Engineer: The target is the flagellar protein FliT from Escherichia coli.

Target sequence: MNNAPHLYFAWQQLVEKSQLMLRLATEEQWDELIASEMAYVNAVQEIAHLTEEVAPSTTMQEQLRPMLLLILDNESKVKQLLQIRMDELAKLVGQSSVQKSVLSAYGDQGGFVLAPQDNLF

Starting nanobody sequence: EVQLVESGGGVVQPGGSLRLSCAASGFTSSDYLMYWYRQAAGIERELIASIRGGTPRIYVDSVKGRFTISRDNSENTMYLQMNSLRAEDTGLYYCAALLIDYDDSGRVKVELYWGQGTLVTVSS

Predicted structure:
Amino acid sequence: MNNAPHLYFAWQQLVEKSQLMLRLATEEQWDELIASEMAYVNAVQEIAHLTEEVAPSTTMQEQLRPMLLLILDNESKVKQLLQIRMDELAKLVGQSSVQKSVLSAYGDQGGFVLAPQDNLF
Amino acid sequence: EVQLVESGGGVVQPGGSLRLSCAASGFTSSDYLMYWYRQAAGIERELIASIRGGTPRIYVDSVKGRFTISRDNSENTMYLQMNSLRAEDTGLYYCAALLIDYDDSGRVKVELYWGQGTLVTVSS
């Protein structure tokens, strides 16, 4: 049983899945990105299983290095895009809270008012 | 050596809440992908939520809106807040950690670690 072509193919699949995830994050297709995460995890588990059975040769390691570099770069970009999305959502929630507090204070006081109230309204 | 220890499981009534913890030690990077899995009797282990760094990445439909994954990076502890628990949430809950990286000599490595599991029983 020769697993070397199997292992190389599994790494190719992981590259393709990481590229898909980056594309989905870039296009803001968040539901599809979530669905693709399961396939990505399954692909990594397959690689871990195959690597336990047969350690990659020195020649295989040289072939895997550029694939890993691309995967790590794609994952870094996806992480950055997710962080930007989370930061944007946090600002929108904070803006809405501040705007609501200003409207509430303006209506009661009729002028300049300090910081918004706590979570009791 | 990486170790993952789950805690917080127990018996709870339907509609109740539990908070699971996964304490990690021995991490060589801050960039592990971390997961919660669950396994009911006679069923394959299923992925239910994932997080990387402090950013949640996935919730499966059966738990979306009821479960929240989070991570305390200063303590290397991952949490799963479980609300509105149902009988079908009963099972053994595992955490897992995954890293794909280079070792010190530039060789490709894959690290996958599992915890022992913590039992959650939802029964009336």
């Amino acid at each position: 049983m020769n697993n070397a072509p199997h292992l190389y193919f599994a790494w190719q699949q992981l590259v393709e899945k990481s590229q898909l995830m980056l594309r989905l994050a870039t296009e803001e297709q968040w539901d599809e990105l979530i669905a693709s995460e399961m396939a990505y995890v399954n692909a990594v588990q397959e690689i871990a299983h195959l690597t336990e059975e047969v350690a990659p040769s020195t020649t295989m390691q040289e072939q895997l290095r550029p694939m890993l570099l691309l995967i790590l770069d794609n994952e870094s970009k996806v992480k950055q895009l997710l962080q930007i999305r989370m930061d944007e959502l946090a600002k929108l929630v904070g803006q809405s809270s501040v705007q609501k507090s200003v409207l509430s204070a303006y209506g009661d006081q009729g002028g300049f008012v300090l910081a918004p109230q706590d979570n009791l309204f | 050596e990486v170790q993952l220890v789950e805690s917080g499981g127990g018996v709870v009534q339907p509609g109740g809440s539990l908070r699971l913890s996964c304490a990690a030690s021995g991490f060589t990077s801050s960039d592990y992908l971390m997961y919660w899995y669950r396994q009911a009797a006679g069923i394959e282990r299923e992925l239910i939520a994932s997080i990387r760094g402090g950013t949640p990445r996935i919730y499966v439909d059966s738990v979306k809106g009821r479960f929240t994954i989070s991570r305390d990076n200063s303590e290397n502890t991952m949490y799963l807040q479980m609300n509105s628990l149902r009988a079908e949430d009963t099972g053994l809950y595992y955490c897992a950690a995954l890293l794909i990286d280079y070792d010190d000599s530039g060789r490709v490595k894959v690290e996958l670690y599992w915890g022992q599991g913590t039992l959650v029983t939802v029964s009336s």

All structures and binding effects here, however plausible, are computed rather than measured.

What happens in the first step, binder Thr55 to Ile in CDR2?

Analyst: The modelled interaction gets weaker, so the starting design remains the baseline. Thr55 rests against target Leu82. Isoleucine might seem a natural partner for leucine, but the variant has no reliable predicted placement, so contacts cannot explain the loss.

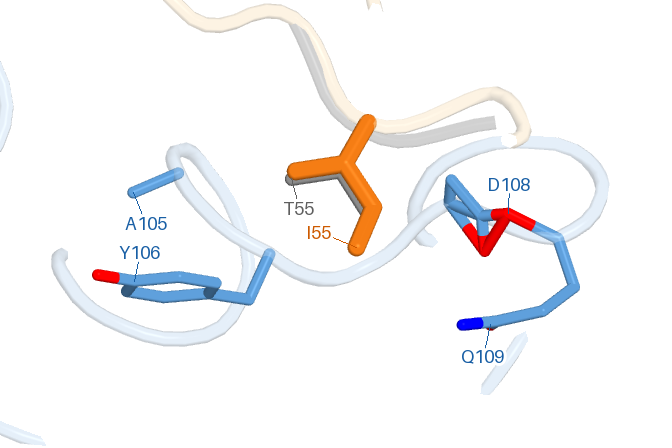
Binder Thr55 to Ile, with the old binder overlaid on the new pose, the old side chain gray, the new one orange, and target Ala105, Tyr106, Asp108 and Gln109 blue. The close-ups each come from a single predicted structure, whose polar contacts are dashed; a bond that most other predictions lack is treated as absent in the text.

Engineer: What about binder Arg57 to His in CDR2, together with Arg107 to Phe in CDR3?

Analyst: Predicted binding is about the same, and neither change is kept. Arg57 forms salt bridges with target Glu37 and Glu75, whereas histidine hydrogen-bonds to Glu37. Phe107 lies against target Gln61, as the arginine does. The pose shifts and binder Arg52 also loses its bridge to Glu75, with no clear sign of what compensates.

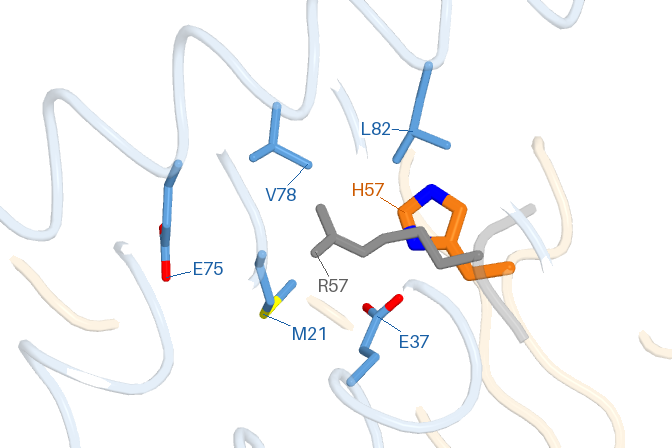
Binder Arg57 to His, with target Glu37, Glu75 and Leu82.

Engineer: And binder Leu33 to Asn in CDR1, with Ile100 to Phe in CDR3?

Analyst: The pair is predicted to strengthen binding slightly and becomes the baseline. Ile100 touches target Trp11, Val44 and Leu68; in a shifted pose, phenylalanine reaches Leu14, Leu68, Ile71, Leu72 and Glu75. Asn33 grazes target Glu75, where the leucine has no steady contact. The ring may fill this largely hydrophobic helical surface better, but neither change can be credited alone.

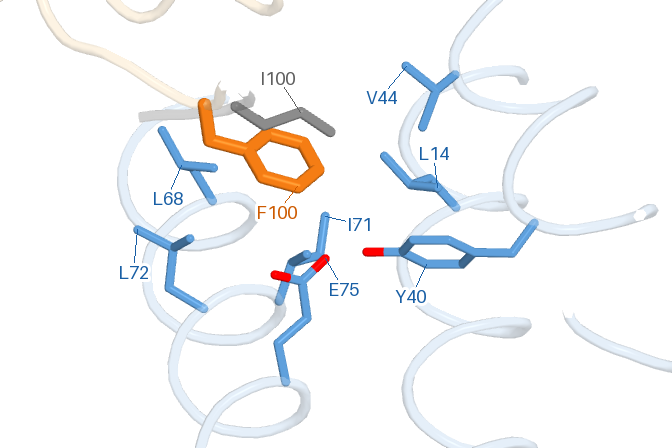
Binder Ile100 to Phe, with target Leu14, Leu68, Ile71, Leu72 and Glu75.

Engineer: What does binder Arg107 to Gly do?

Analyst: It leaves the modelled interaction much as it is, and the baseline stays. Arginine leans on target Gln61, while glycine only brushes Gln61 and Arg65. The binder's arginine side chain seems to contribute little.

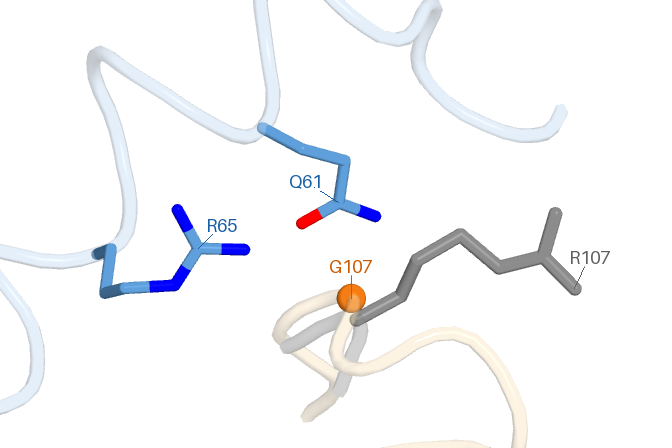
Binder Arg107 to Gly, with target Gln61 and Arg65.

Engineer: How does binder Pro56 to Leu in CDR2 fare?

Analyst: By the model it is about as likely to bind, so proline stays. Proline skims target Leu82 and Met86, and leucine settles against target Leu33, Ile34 and Leu82. However, the pose moves and binder Tyr35 and Leu47 lose contact with target Glu37, which may cancel the gain.

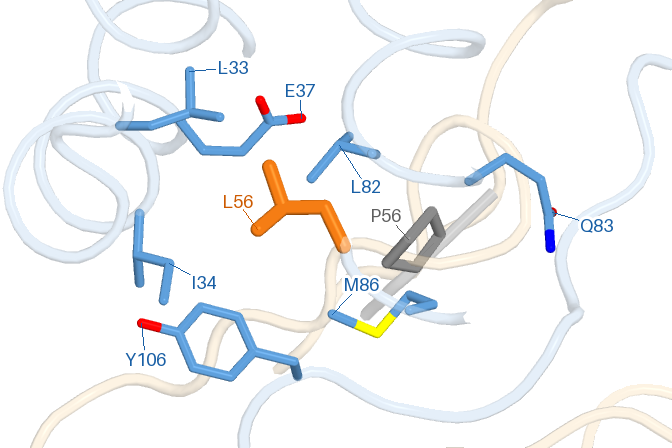
Binder Pro56 to Leu, with target Leu33, Ile34, Leu82 and Met86.

Engineer: What about binder Leu98 to Lys in CDR3?

Analyst: That is predicted to weaken binding greatly and is dropped. Leu98 sits against target Val44, and the lysine variant finds no dependable pose. A plausible reason is the cost of stripping water from a charged group to place it against a nonpolar surface.

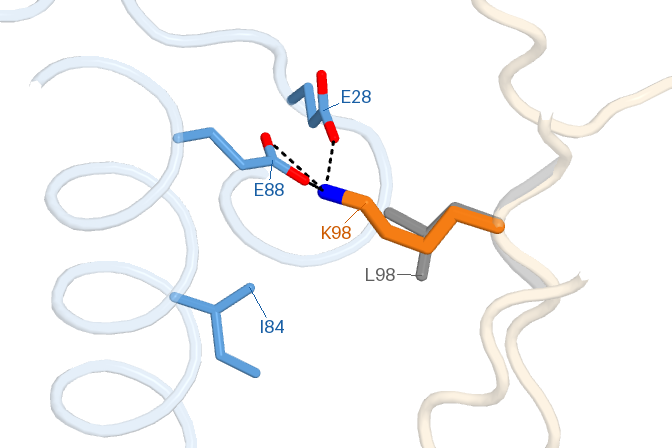
Binder Leu98 to Lys, with the old binder overlaid on the new pose and target Glu28, Ile84 and Glu88.

Engineer: And binder Leu112 to Ile, further along CDR3?

Analyst: Predicted binding hardly moves, and the baseline holds. Isoleucine keeps leucine's contact with target Gln45 and adds Ala48 as the pose adjusts. Either hydrophobic shape appears acceptable.

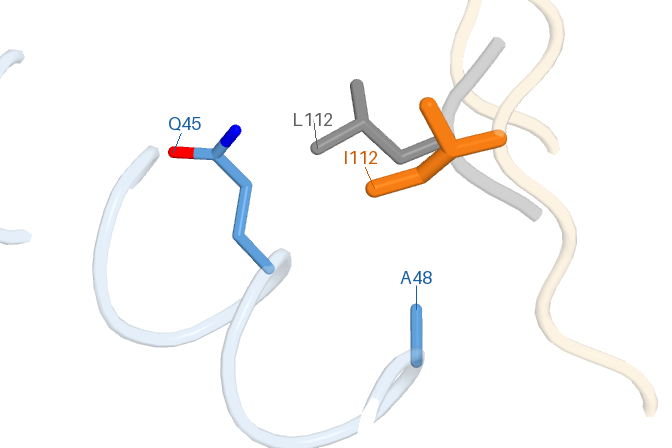
Binder Leu112 to Ile, with target Gln45 and Ala48.

Engineer: The next step is binder Tyr102 to Phe in CDR3. What happens?

Analyst: The modelled interaction gets slightly stronger, and the change is carried forward. In the baseline, tyrosine lies against target Leu68; phenylalanine also engages Arg65 and Leu69. Removing the hydroxyl may let the ring sit more comfortably among the leucines and the aliphatic part of the arginine.

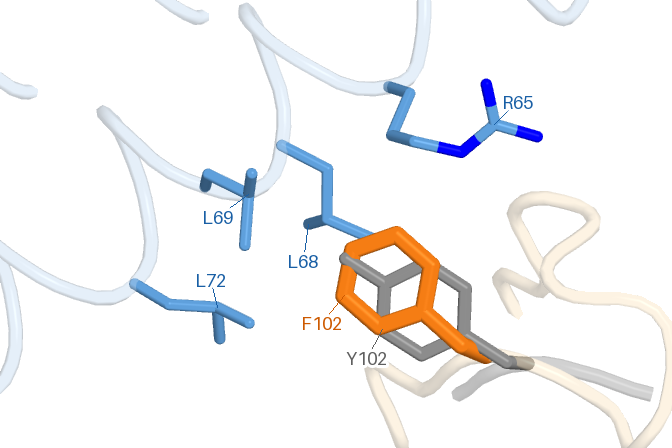
Binder Tyr102 to Phe, with target Arg65, Leu68, Leu69 and Leu72.

Engineer: What does binder Thr55 to Val do?

Analyst: It is probably less likely to bind, by the model, and is not kept. Threonine now hydrogen-bonds to target Gln83. Valine has a similar shape but no hydroxyl, and rests on target Lys79 and Leu82 instead. The pose shifts, breaking the salt bridge from binder Asp31 to Lys79 and parting binder Phe100 from target Ile71. Those wider losses may outweigh the new packing.

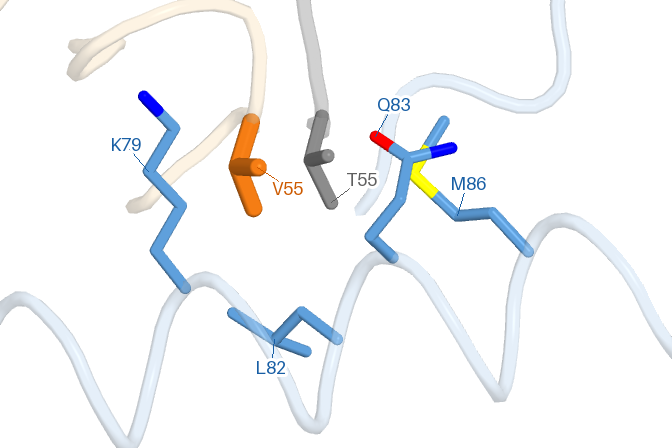
Binder Thr55 to Val, with target Lys79, Leu82, Gln83 and Met86.

Engineer: And binder Gly53 to Lys in the same loop?

Analyst: There is no clear difference in predicted binding, so glycine stays. Either residue only grazes target Lys79. Binder Arg52 and Thr55 gain packing against Lys79, perhaps offsetting the loss of its salt bridge and of the hydrogen bond to target Gln83.

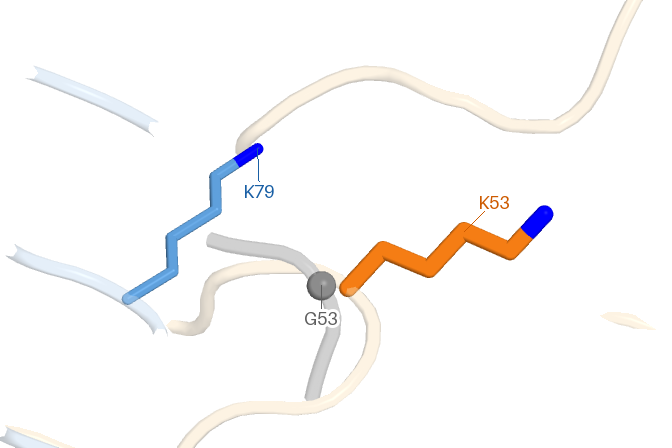
Binder Gly53 to Lys, with target Lys79.

Engineer: How about binder Thr55 to Gly?

Analyst: The modelled interaction gets much stronger, making this the baseline. Glycine gives up the hydrogen bond to target Gln83 and only skims Gln83 and Met86, while binder Arg52 gains packing on target Lys79. These contacts hardly explain so large a gain. Threonine, valine and isoleucine all branch next to the backbone, so the loop may benefit from glycine's small size or conformational freedom.

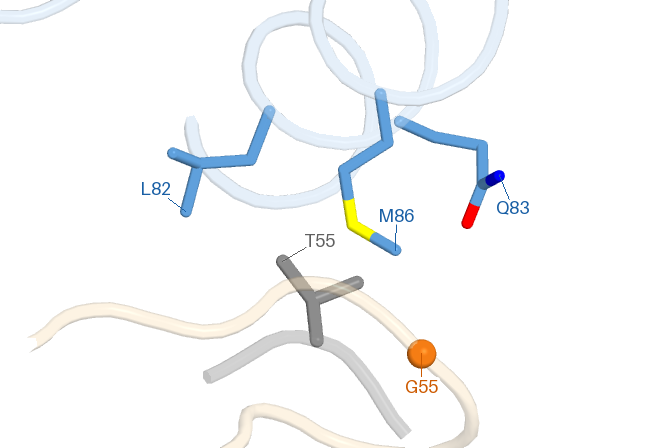
Binder Thr55 to Gly, with target Leu82, Gln83 and Met86.

Engineer: What follows from binder Asp101 to Ser in CDR3?

Analyst: Predicted binding probably weakens, and aspartate stays. Both residues make only glancing contact with target Leu68. Elsewhere, binder Asp31 and Arg52 lose their hold on target Lys79, and binder Asn33 loses a hydrogen bond to target Glu75. Aspartate may help indirectly by supporting the loop's shape.

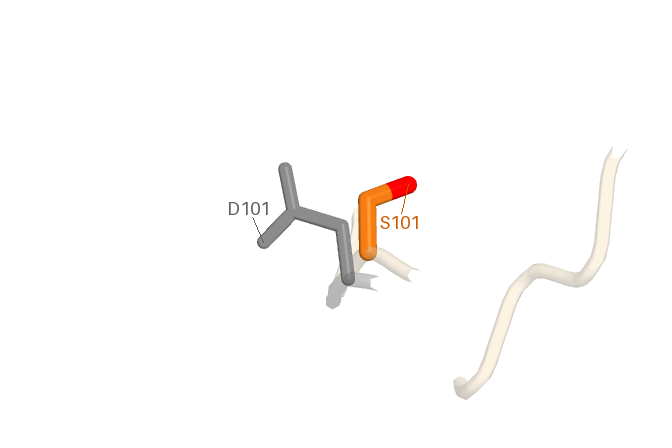
Binder Asp101 to Ser, with no target residue near enough to draw.

Engineer: And binder Phe100 to Trp?

Analyst: This variant is far less likely to bind, by the model, so phenylalanine stays. Phe100 nestles among target Tyr40, Val44, Leu68, Ile71, Leu72 and Glu75. Tryptophan keeps Val44 and Leu68 but trades the rest for Trp11 and Leu14. The binder repositions, and its Asp31 and Asn33 lose their polar links. The larger ring seems too bulky for the same seat.

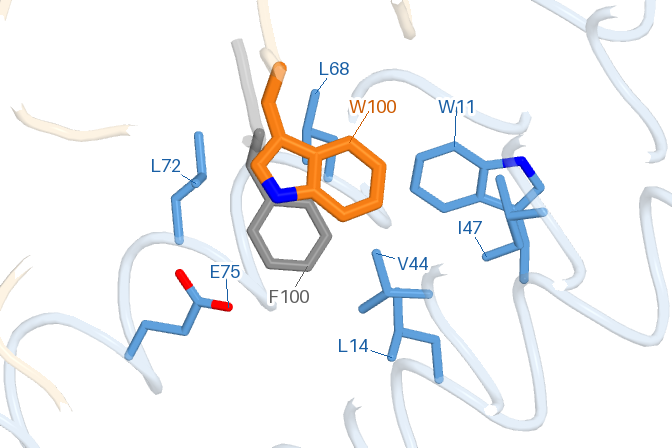
Binder Phe100 to Trp, with target Trp11, Leu14, Val44 and Leu68.

Engineer: What does binder Arg107 to Gly do on the current baseline?

Analyst: Again the modelled interaction is essentially unchanged, and arginine stays. Packing against target Gln61 dwindles to a light touch, supporting the idea that this side chain is dispensable.

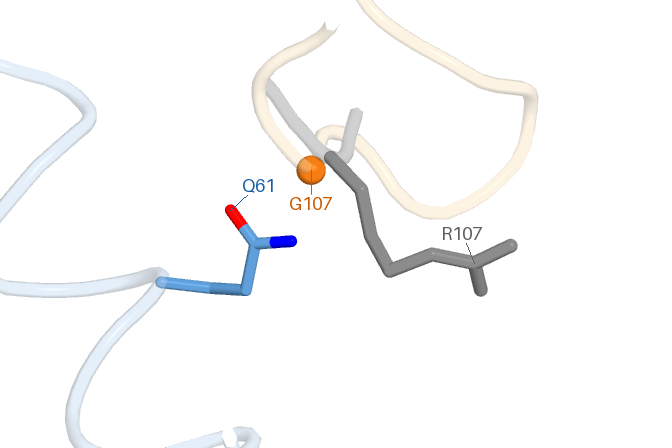
Binder Arg107 to Gly, with target Gln61.

Engineer: What about binder Gly53 to Ser with Ile58 to Asp, both in CDR2?

Analyst: Together they are predicted to weaken binding sharply, and both are dropped. Serine, like glycine, just brushes target Lys79. Ile58 covers target Leu33, Ile34 and Glu37, whereas aspartate, in a shifted pose, contacts Met38 and hydrogen-bonds to its backbone. Losing hydrophobic cover and bringing a negative charge toward Glu37 could explain the result, though this step does not separate the changes.

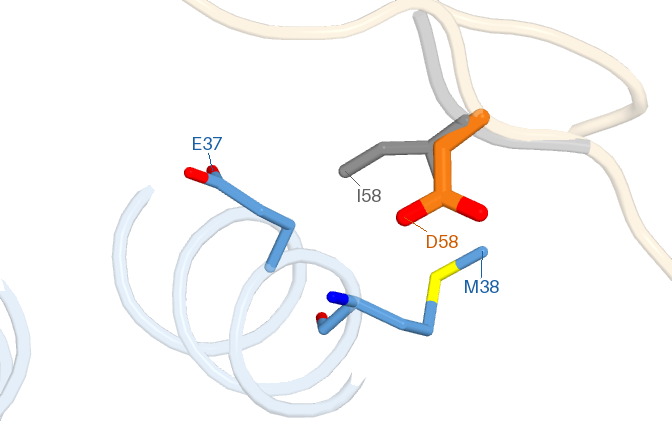
Binder Ile58 to Asp, with the old binder overlaid on the new pose and target Glu37 and Met38.

Engineer: How does binder Phe100 to Tyr fare?

Analyst: Predicted binding stays level, and the baseline is retained. Tyrosine adds a hydrogen bond to target Glu75 and keeps Val44 and Leu72, but loses Tyr40, Leu68 and Ile71. Binder Asn33 also loses its bond to Glu75, so the gains and losses may balance.

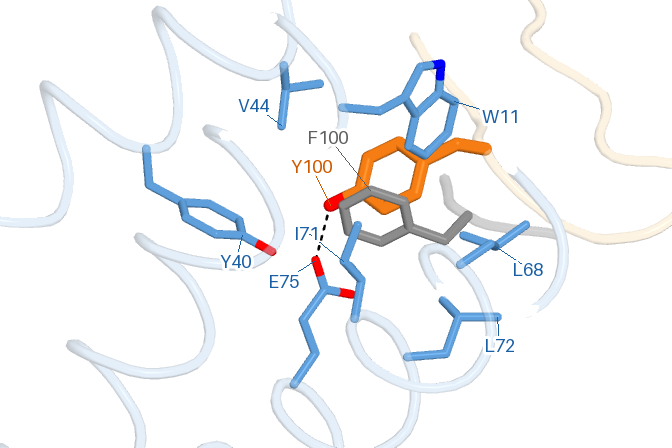
Binder Phe100 to Tyr, with target Tyr40, Val44, Leu72 and Glu75.

Engineer: And binder Arg57 to Ile?

Analyst: The modelled interaction gets stronger, and this becomes the baseline. By now Arg57 has lost its starting salt bridges and only grazes target Phe121; isoleucine lightly touches Met86. As the pose adjusts, binder Arg52 settles against target Val78 and Leu82, and the backbone of binder Gly53 hydrogen-bonds to target Lys79, which loses its bridge to binder Asp31. The benefit may come from how the whole loop sits.

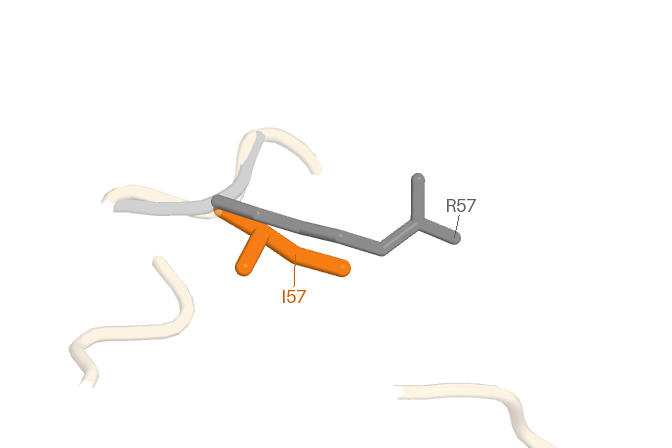
Binder Arg57 to Ile, with the old binder overlaid on the new pose and no target residue near enough to draw.

Engineer: What about binder Arg52 to Tyr with Phe102 to Trp?

Analyst: The pair is much less likely to bind, by the model, and is not kept. Arg52 forms salt bridges with target Glu37 and Glu75; tyrosine hydrogen-bonds to Glu37 but supplies no charge. Trp102 meets target Arg65, Leu68 and Leu69, just as phenylalanine does. Binder Asn33 and Ile58 also lose contacts. Lost charge pairing is a likely cause, but tryptophan's bulk cannot be excluded.

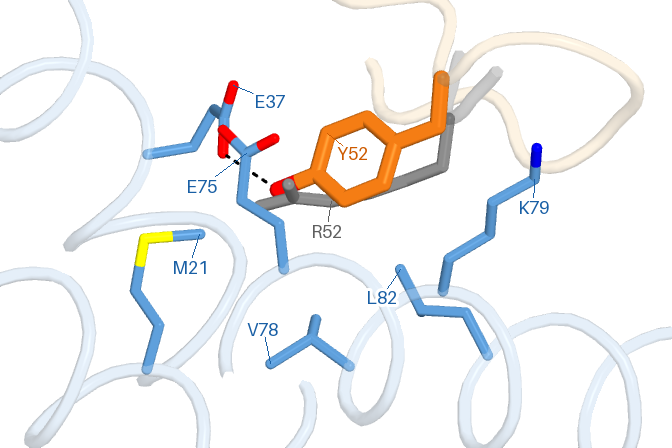
Binder Arg52 to Tyr, with target Glu37, Glu75, Lys79 and Leu82.

Engineer: Which design comes out best overall?

Analyst: The one carrying binder Leu33 to Asn, Thr55 to Gly, Arg57 to Ile, Ile100 to Phe and Tyr102 to Phe. Its modelled interaction is far stronger than the starting design's, and its interface is confidently predicted.

Final sequence: EVQLVESGGGVVQPGGSLRLSCAASGFTSSDYNMYWYRQAAGIERELIASIRGGGPIIYVDSVKGRFTISRDNSENTMYLQMNSLRAEDTGLYYCAALLFDFDDSGRVKVELYWGQGTLVTVSS

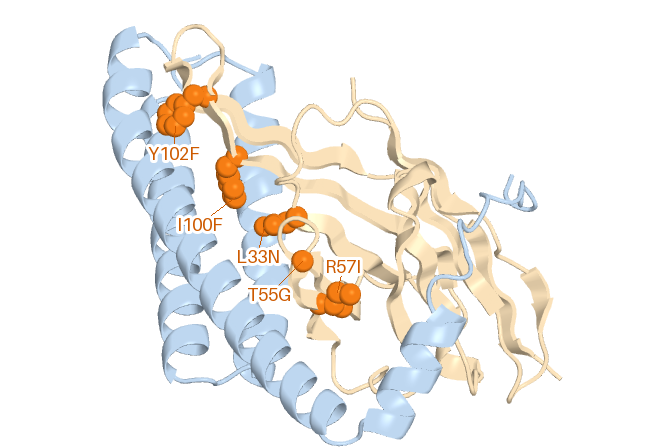
The final complex, with the target pale blue, the binder pale orange and side chains that differ from the start as orange spheres.

Engineer: So what does FliT want from a binder?

Analyst: The predictions favor hydrophobic CDR3 side chains against its helices: binder Leu98 on target Val44, Phe100 among target Tyr40, Leu68, Ile71 and Leu72, and Phe102 by target Arg65 and Leu69. Tyrosine is tolerated at binder position 100. Binder Val108 and Val110 cover target Trp11, though no step tests them.

In CDR2, the predictions favor a positive Arg52 between target Glu37 and Glu75, and a hydrophobic Ile58 against target Leu33 and Ile34, although both readings rest on paired changes. They also favor glycine at binder position 55 and isoleucine at 57, despite little direct contact. Binder positions 56, 107 and 112 tolerate the substitutions tried.

The predictions disfavor lysine at binder position 98, tryptophan at 100, side chains that branch next to the backbone at 55, and probably serine at 101. Adding a local contact is no guarantee of stronger predicted binding when the rest of the interface moves with it.